A phenylalanine juts from a helix of the target, a polyketide cyclase from unclassified Candidatus Omnitrophota, and the third helix of a 64-residue minibinder settles around it. Every structure and effect here is computational: a model's prediction, with no assay behind it, decides each verdict.

Target sequence: MSNHYHFVTRWRMEGEAAVVYDLLTDPLHYERWWRGPMLKVQELKAPDERGLNQTVCFQMKGGRLPYSLKWESRCIELNKPYYFVSEVNGDFFGKGAWTFKQDGPWVDITFDWDVRVQKPAIRYFSFLLRLFFVANHNWVMRTWQESLHRELIKISRTGS

Starting binder: MKKVSAKELLEKLEEKFDDKFSEEEKEFIRKIRATPPGNFTPKQKFIYGLVEANGDELLEMVEQ

Predicted starting complex, target first:
Amino acid sequence: MSNHYHFVTRWRMEGEAAVVYDLLTDPLHYERWWRGPMLKVQELKAPDERGLNQTVCFQMKGGRLPYSLKWESRCIELNKPYYFVSEVNGDFFGKGAWTFKQDGPWVDITFDWDVRVQKPAIRYFSFLLRLFFVANHNWVMRTWQESLHRELIKISRTGS
Amino acid sequence: MKKVSAKELLEKLEEKFDDKFSEEEKEFIRKIRATPPGNFTPKQKFIYGLVEANGDELLEMVEQ
């Protein structure tokens, strides 16, 4: 299916799963530590008592592509610090799931991004444009990994 | 990773994904490769620019 994408990204870095969980579930601070293509993050609904139903609007530059992407992400399932799952709607439609496993001083992080891209220009174009979208996604994930790693180092220095 | 020109990268992409590109896409890629950059149409210039901007990621796809 030309508009359906399923990416599974795996990172491994020194850190604590609970700290990574907190950074990724506090999207209001993404602009501070993630130096990627994020244009705007706005909380539309605060999490309930269990941490569920937090709803956040993301607007992200398409990386090196000449468009922006806007979507809402709602937390539908969680078990801190092991995983959380969000339902997304807007320019993306589907689910994003983060999983964290502690392995001694290392945390193994998995991001499962299973979505349809609903922006018409991307759906309309050829296999070549699909390759550009995949390339852009890989670049976004790399910048996210680098930024998260830098933030974990900062936290470890201040939390000593 | 080795540095490759955008024209070389387009050639590698066509070879790697030959069964995925439409004939229209293959012809478009071949035209870009055969056209001096000063003679690009706006569409050719745009696509060539995207290949340049995403070069590292696209090369990884070709090389696995």

That phenylalanine is target F132. With F127, L128, L131, V134 and A135 it forms a greasy strip, with W139, R142 and the loop residue R64 toward one end. Each round mutates the baseline, the best design so far.

What does L58M do to a binder leucine in helix 3 that rests on target L131, F132 and A135? Predicted binding is essentially unchanged, so the baseline stays. Methionine keeps L131 and F132 but lets go of A135, while binder M61 picks up L131. A flexible hydrophobic chain apparently serves about as well.

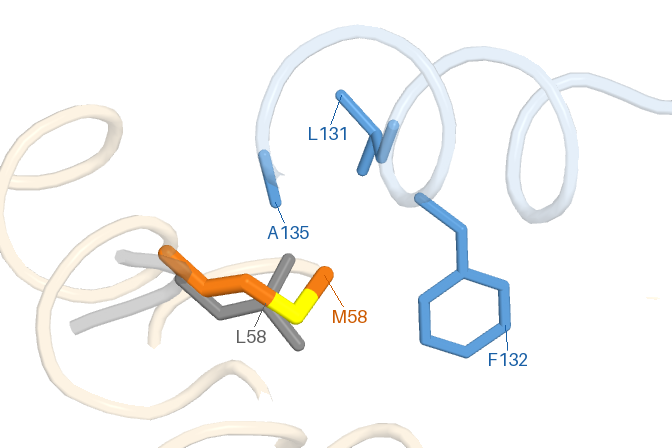
L58M beside target L131, F132 and A135, with the old side chain gray, the new one orange and target residues blue. Throughout, dashed lines are the polar contacts of just the one model drawn; the description keeps to bonds found in a majority of the models.

How about L58F together with E25D, in helix 2, where the binder's glutamate hydrogen-bonds to target S126 and the backbone of F127 and L128? The pair is expected to hurt. D25 keeps only the S126 bond, F58 touches the same residues as leucine, and binder E57 loses its salt bridge to target R64. Either mutation could be responsible.

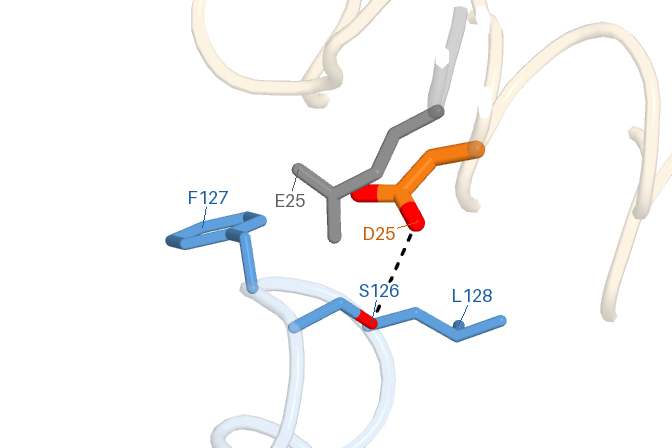
E25D with target S126, F127 and L128.

Can the binder take F17L and E57L? F17, in helix 1, lies against target F127 and L131; E57, in helix 3, pairs with R64 and R142 and touches A135 and W139. Computed binding goes down sharply, and the model cannot place the binder reliably. A ring and a charge vanish together, so the blame cannot be divided.

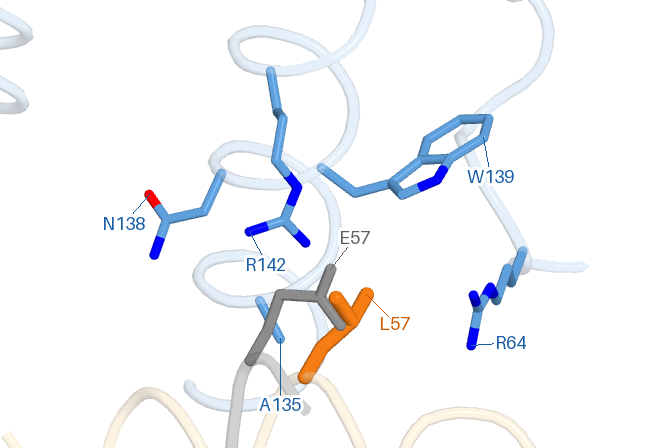
E57L with target R64, A135, W139 and R142.

What if E57R replaces that same glutamate, while F21L changes a binder loop residue lying on target F127 and L128? Predicted affinity is far lower, with no dependable pose. An arginine facing the target's arginines suggests repulsion, though this round does not isolate it.

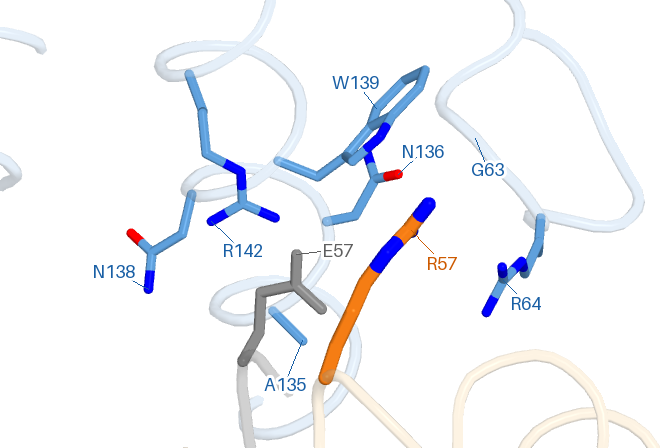
E57R among target R64, W139 and R142.

What happens with M61D, near the end of binder helix 3, where methionine covers target V134 and A135? It is predicted to be very harmful, leaving the binding geometry uncertain. A short, charged side chain probably pays heavily for losing water against this nonpolar surface.

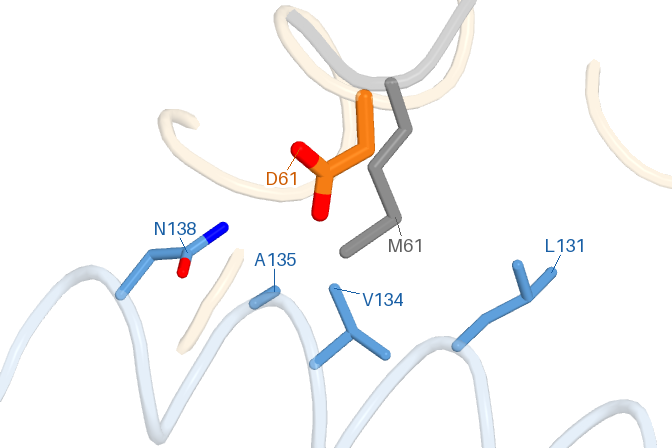
M61D near target L131, V134 and A135.

Suppose E57L again replaces the arginine-pairing glutamate, now with K20G, at a helix 1 lysine that leans on target F127? Predicted binding is reduced. L57 touches R64, A135 and W139 but cannot form salt bridges, and G20 hardly reaches F127. Binder I47 and A53 also lose contacts, and either mutation may contribute.

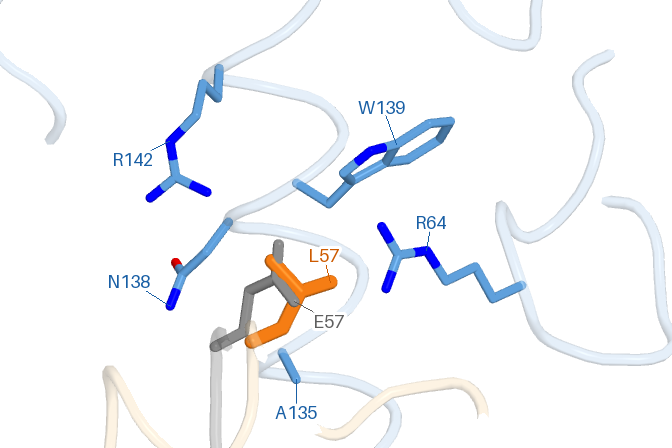
E57L beside target R64, W139 and R142.

And E57W alone, putting a large ring where the glutamate meets target R64 and R142? Computed binding goes down. The binder shifts: tryptophan reaches R64, F132, A135, N136 and W139, but binder I47 and V51 come off F132. The new contacts seemingly cannot repay the lost charge pairing and disturbed packing.

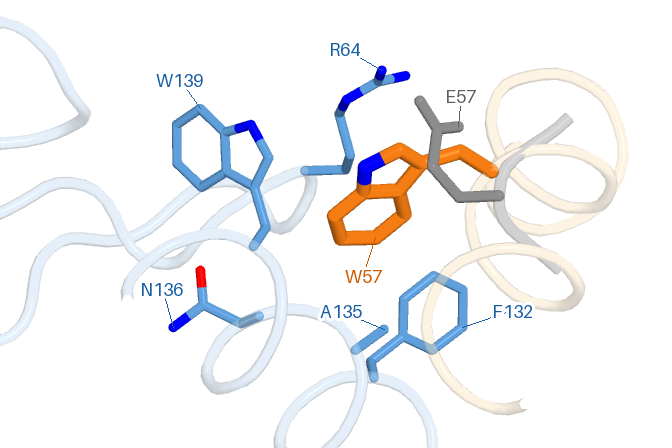
E57W with target R64, F132, A135, N136 and W139, the old binder laid onto the new pose.

How does F21I fare, in the binder loop that covers target F127 and L128? Predicted affinity is lower. Isoleucine holds only F127, although binder E25 and I29 now pack against L128. Branching so close to the backbone may give it the wrong shape to cover both.

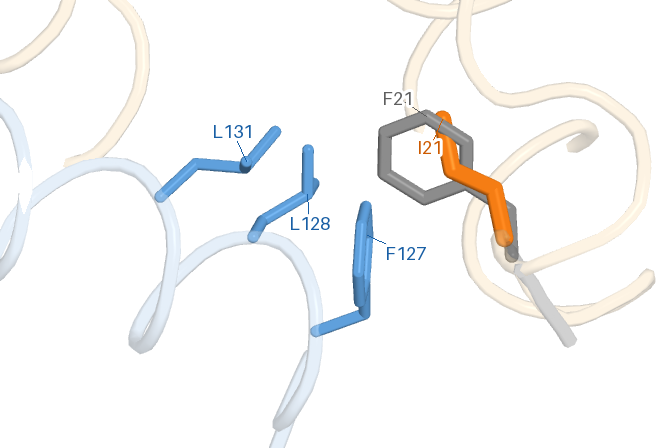
F21I near target F127, L128 and L131.

What comes of combining F17Y, at the ring on target F127 and L131, with E25D, at the glutamate bonded around S126? Predicted binding is improved, and both mutations enter the baseline. Y17 keeps the old contacts, while D25 only grazes its neighbours. Binder I29 gains L128, M61 gains L131, and E57 loses its salt bridge to R64. Closer hydrophobic packing may explain the gain, but neither mutation can claim it alone.

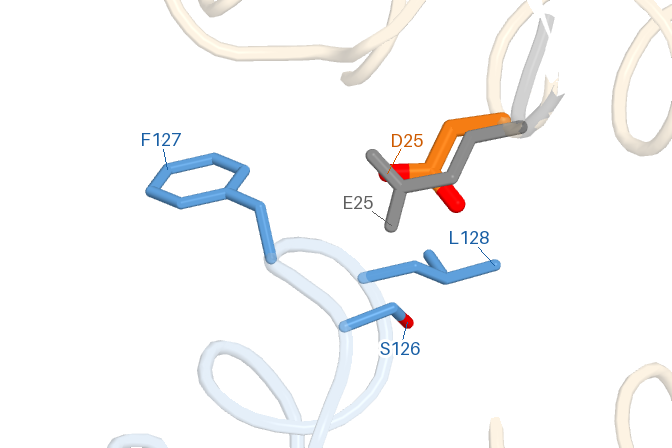
E25D against target S126, F127 and L128.

On this baseline, what does L58Y do to the binder leucine nestled by target F132 and A135? It is expected to hurt badly, and no trustworthy pose emerges. Methionine was tolerated here, whereas both designs with a ring fell back, which suggests a tight space; tyrosine may also bury its hydroxyl without a partner.

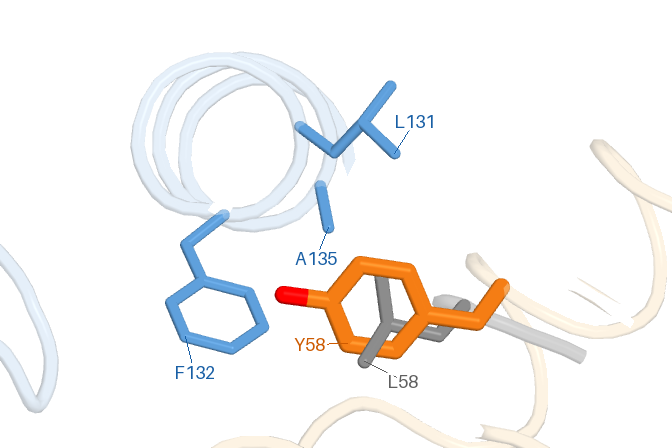
L58Y with target L131, F132 and A135.

What about N54Y, a turn earlier in helix 3, where the binder's asparagine has been touching target A135? Predicted affinity is higher, and Y54 joins the baseline. Tyrosine packs against R64, A135, N136 and W139 and hydrogen-bonds to N136 and the backbone of R64. It appears to fill open space between the target's loop and helix while finding polar partners there.

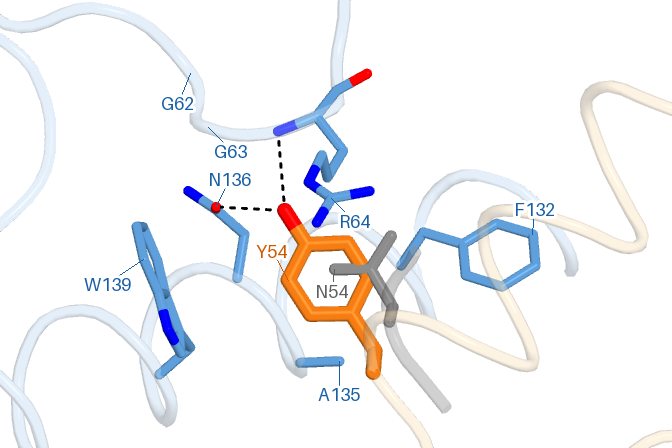
N54Y among target R64, A135, N136 and W139.

How does the binder respond to K20Q, at the lysine resting on target F127? The mutation is predicted to be harmless but brings no gain, so it is not kept. Glutamine makes the same contact, suggesting that the positive charge matters little.

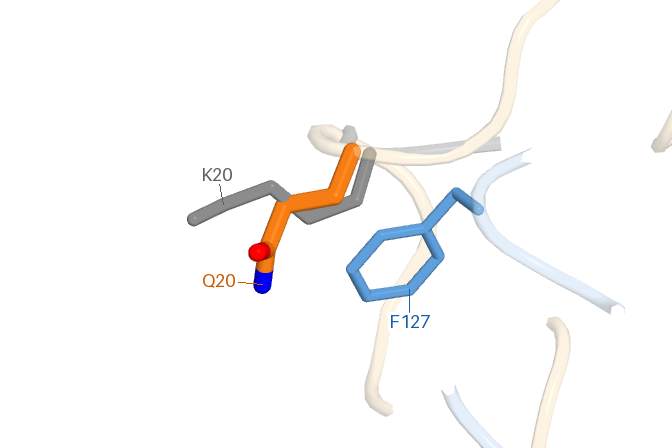
K20Q beside target F127.

What follows from K12M, at a helix 1 position with no lasting target contact, plus V51T, at a helix 3 valine on target F132? Computed binding holds about level, and the baseline stands. M12 stays out of the interface, and threonine, shaped much like valine, still meets F132.

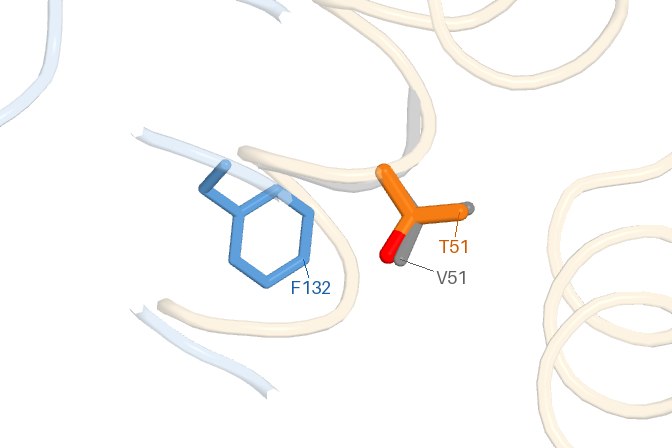
V51T next to target F132.

What does E57R do by itself, now that the binder's glutamate pairs with target R142 and touches A135, N138 and W139? Predicted binding is greatly reduced. Arginine preserves the packing but brings a positive charge close to R142. Attraction turned to repulsion is the likely cause, consistent with every replacement of this glutamate faring worse.

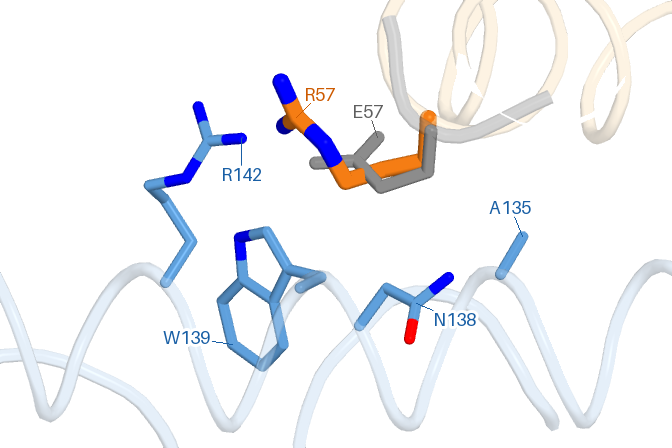
E57R with target A135, N138, W139 and R142.

And V51T by itself, at the binder valine against target F132? Predicted binding is about the same, and valine remains. Threonine keeps F132, and binder F46 picks up target P66. The position seems to have room for a small hydroxyl.

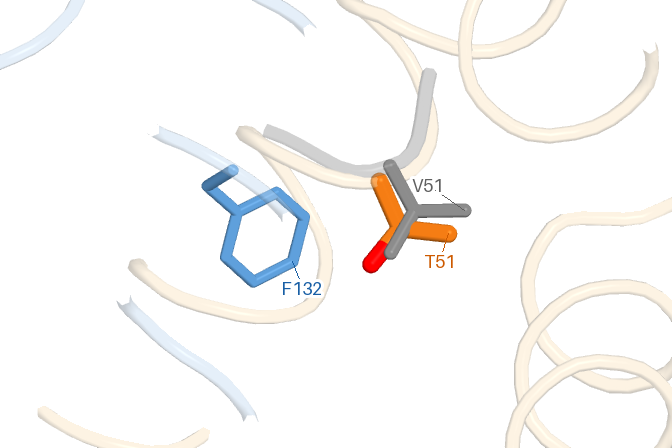
V51T against target F132.

Where does Y54Q lead, replacing the binder tyrosine that spans target R64, N136 and W139? It is predicted to be harmful. Glutamine touches A135 and hydrogen-bonds to the backbone of F132, but gives up the tyrosine's other partners. Like asparagine, it probably lacks the breadth to fill this space.

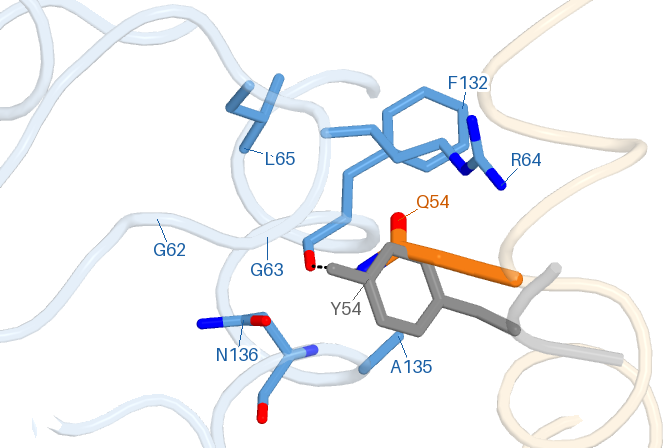
Y54Q near target R64, F132, A135 and N136.

Take K20Q with F21L: what happens when the binder's lysine on target F127 and its ring on F127, L128 and L131 both change? Computed binding barely moves, so neither is adopted. Q20 keeps F127, and L21 keeps F127 and L128 while losing L131. Unlike isoleucine in the earlier baseline, leucine covers both, which may be enough.

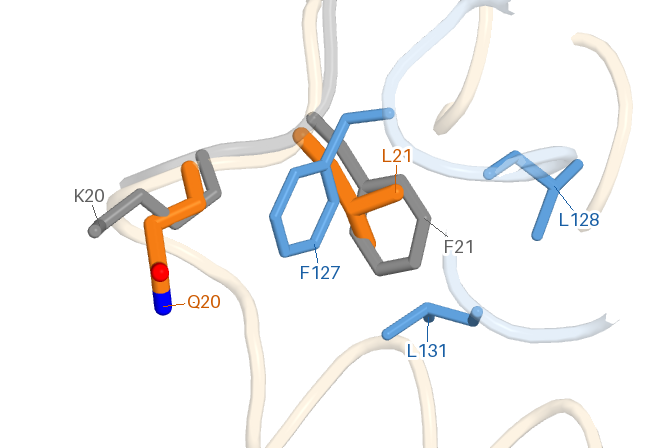
F21L and K20Q with target F127, L128 and L131.

What if F21L replaces that ring alongside D56E, at a binder helix 3 aspartate with no stable target contact? Predicted affinity is about unchanged, and the baseline holds. L21 again covers F127 and L128, and E56 only brushes R142. Leucine's tolerance here suggests that E57R caused most of the damage when the two were paired.

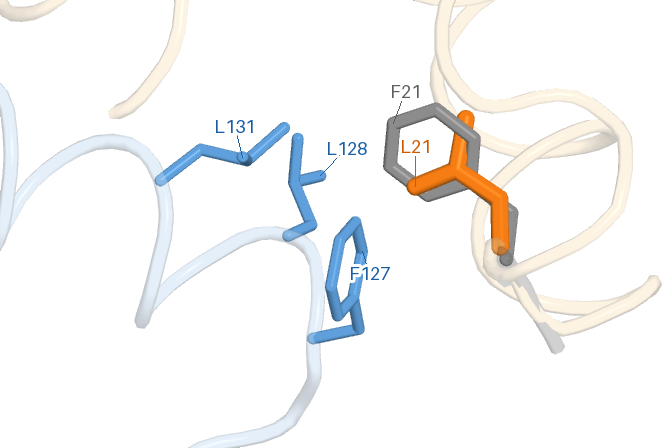
F21L beside target F127, L128 and L131.

The best design overall carries F17Y, E25D and N54Y. Its interface is modelled with confidence, and its predicted binding is far better than that of the start.

Final binder: MKKVSAKELLEKLEEKYDDKFSEEDKEFIRKIRATPPGNFTPKQKFIYGLVEAYGDELLEMVEQ

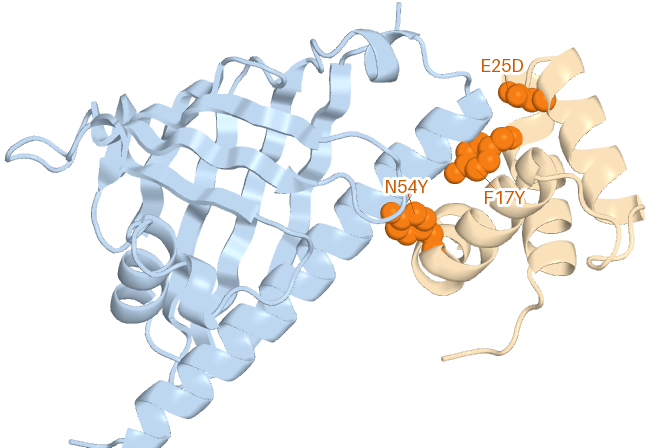
The final complex, target pale blue and binder pale orange, with side chains that differ from the start as orange spheres.

So what does this target want? The predictions favor hydrophobic cover along its greasy strip. Binder Y17, F21 and I29 cover the F127, L128 and L131 end, with leucine acceptable at 21 and lysine or glutamine at 20. I47, L50, V51 and L58 surround target F132, with threonine tolerated at 51 and methionine at 58, while M61 shields V134 and A135. D25 bonds to the backbone of L128, though its benefit is seen only alongside Y17.

Toward the polar end, the predictions favor tyrosine at binder 54, packing and hydrogen-bonding between target R64 and N136, and glutamate at 57 facing R142, which binder E60 also engages. They argue against arginine or a bulky hydrophobic residue at 57, aspartate at 61, rings at 58, isoleucine at 21 and a smaller amide at 54.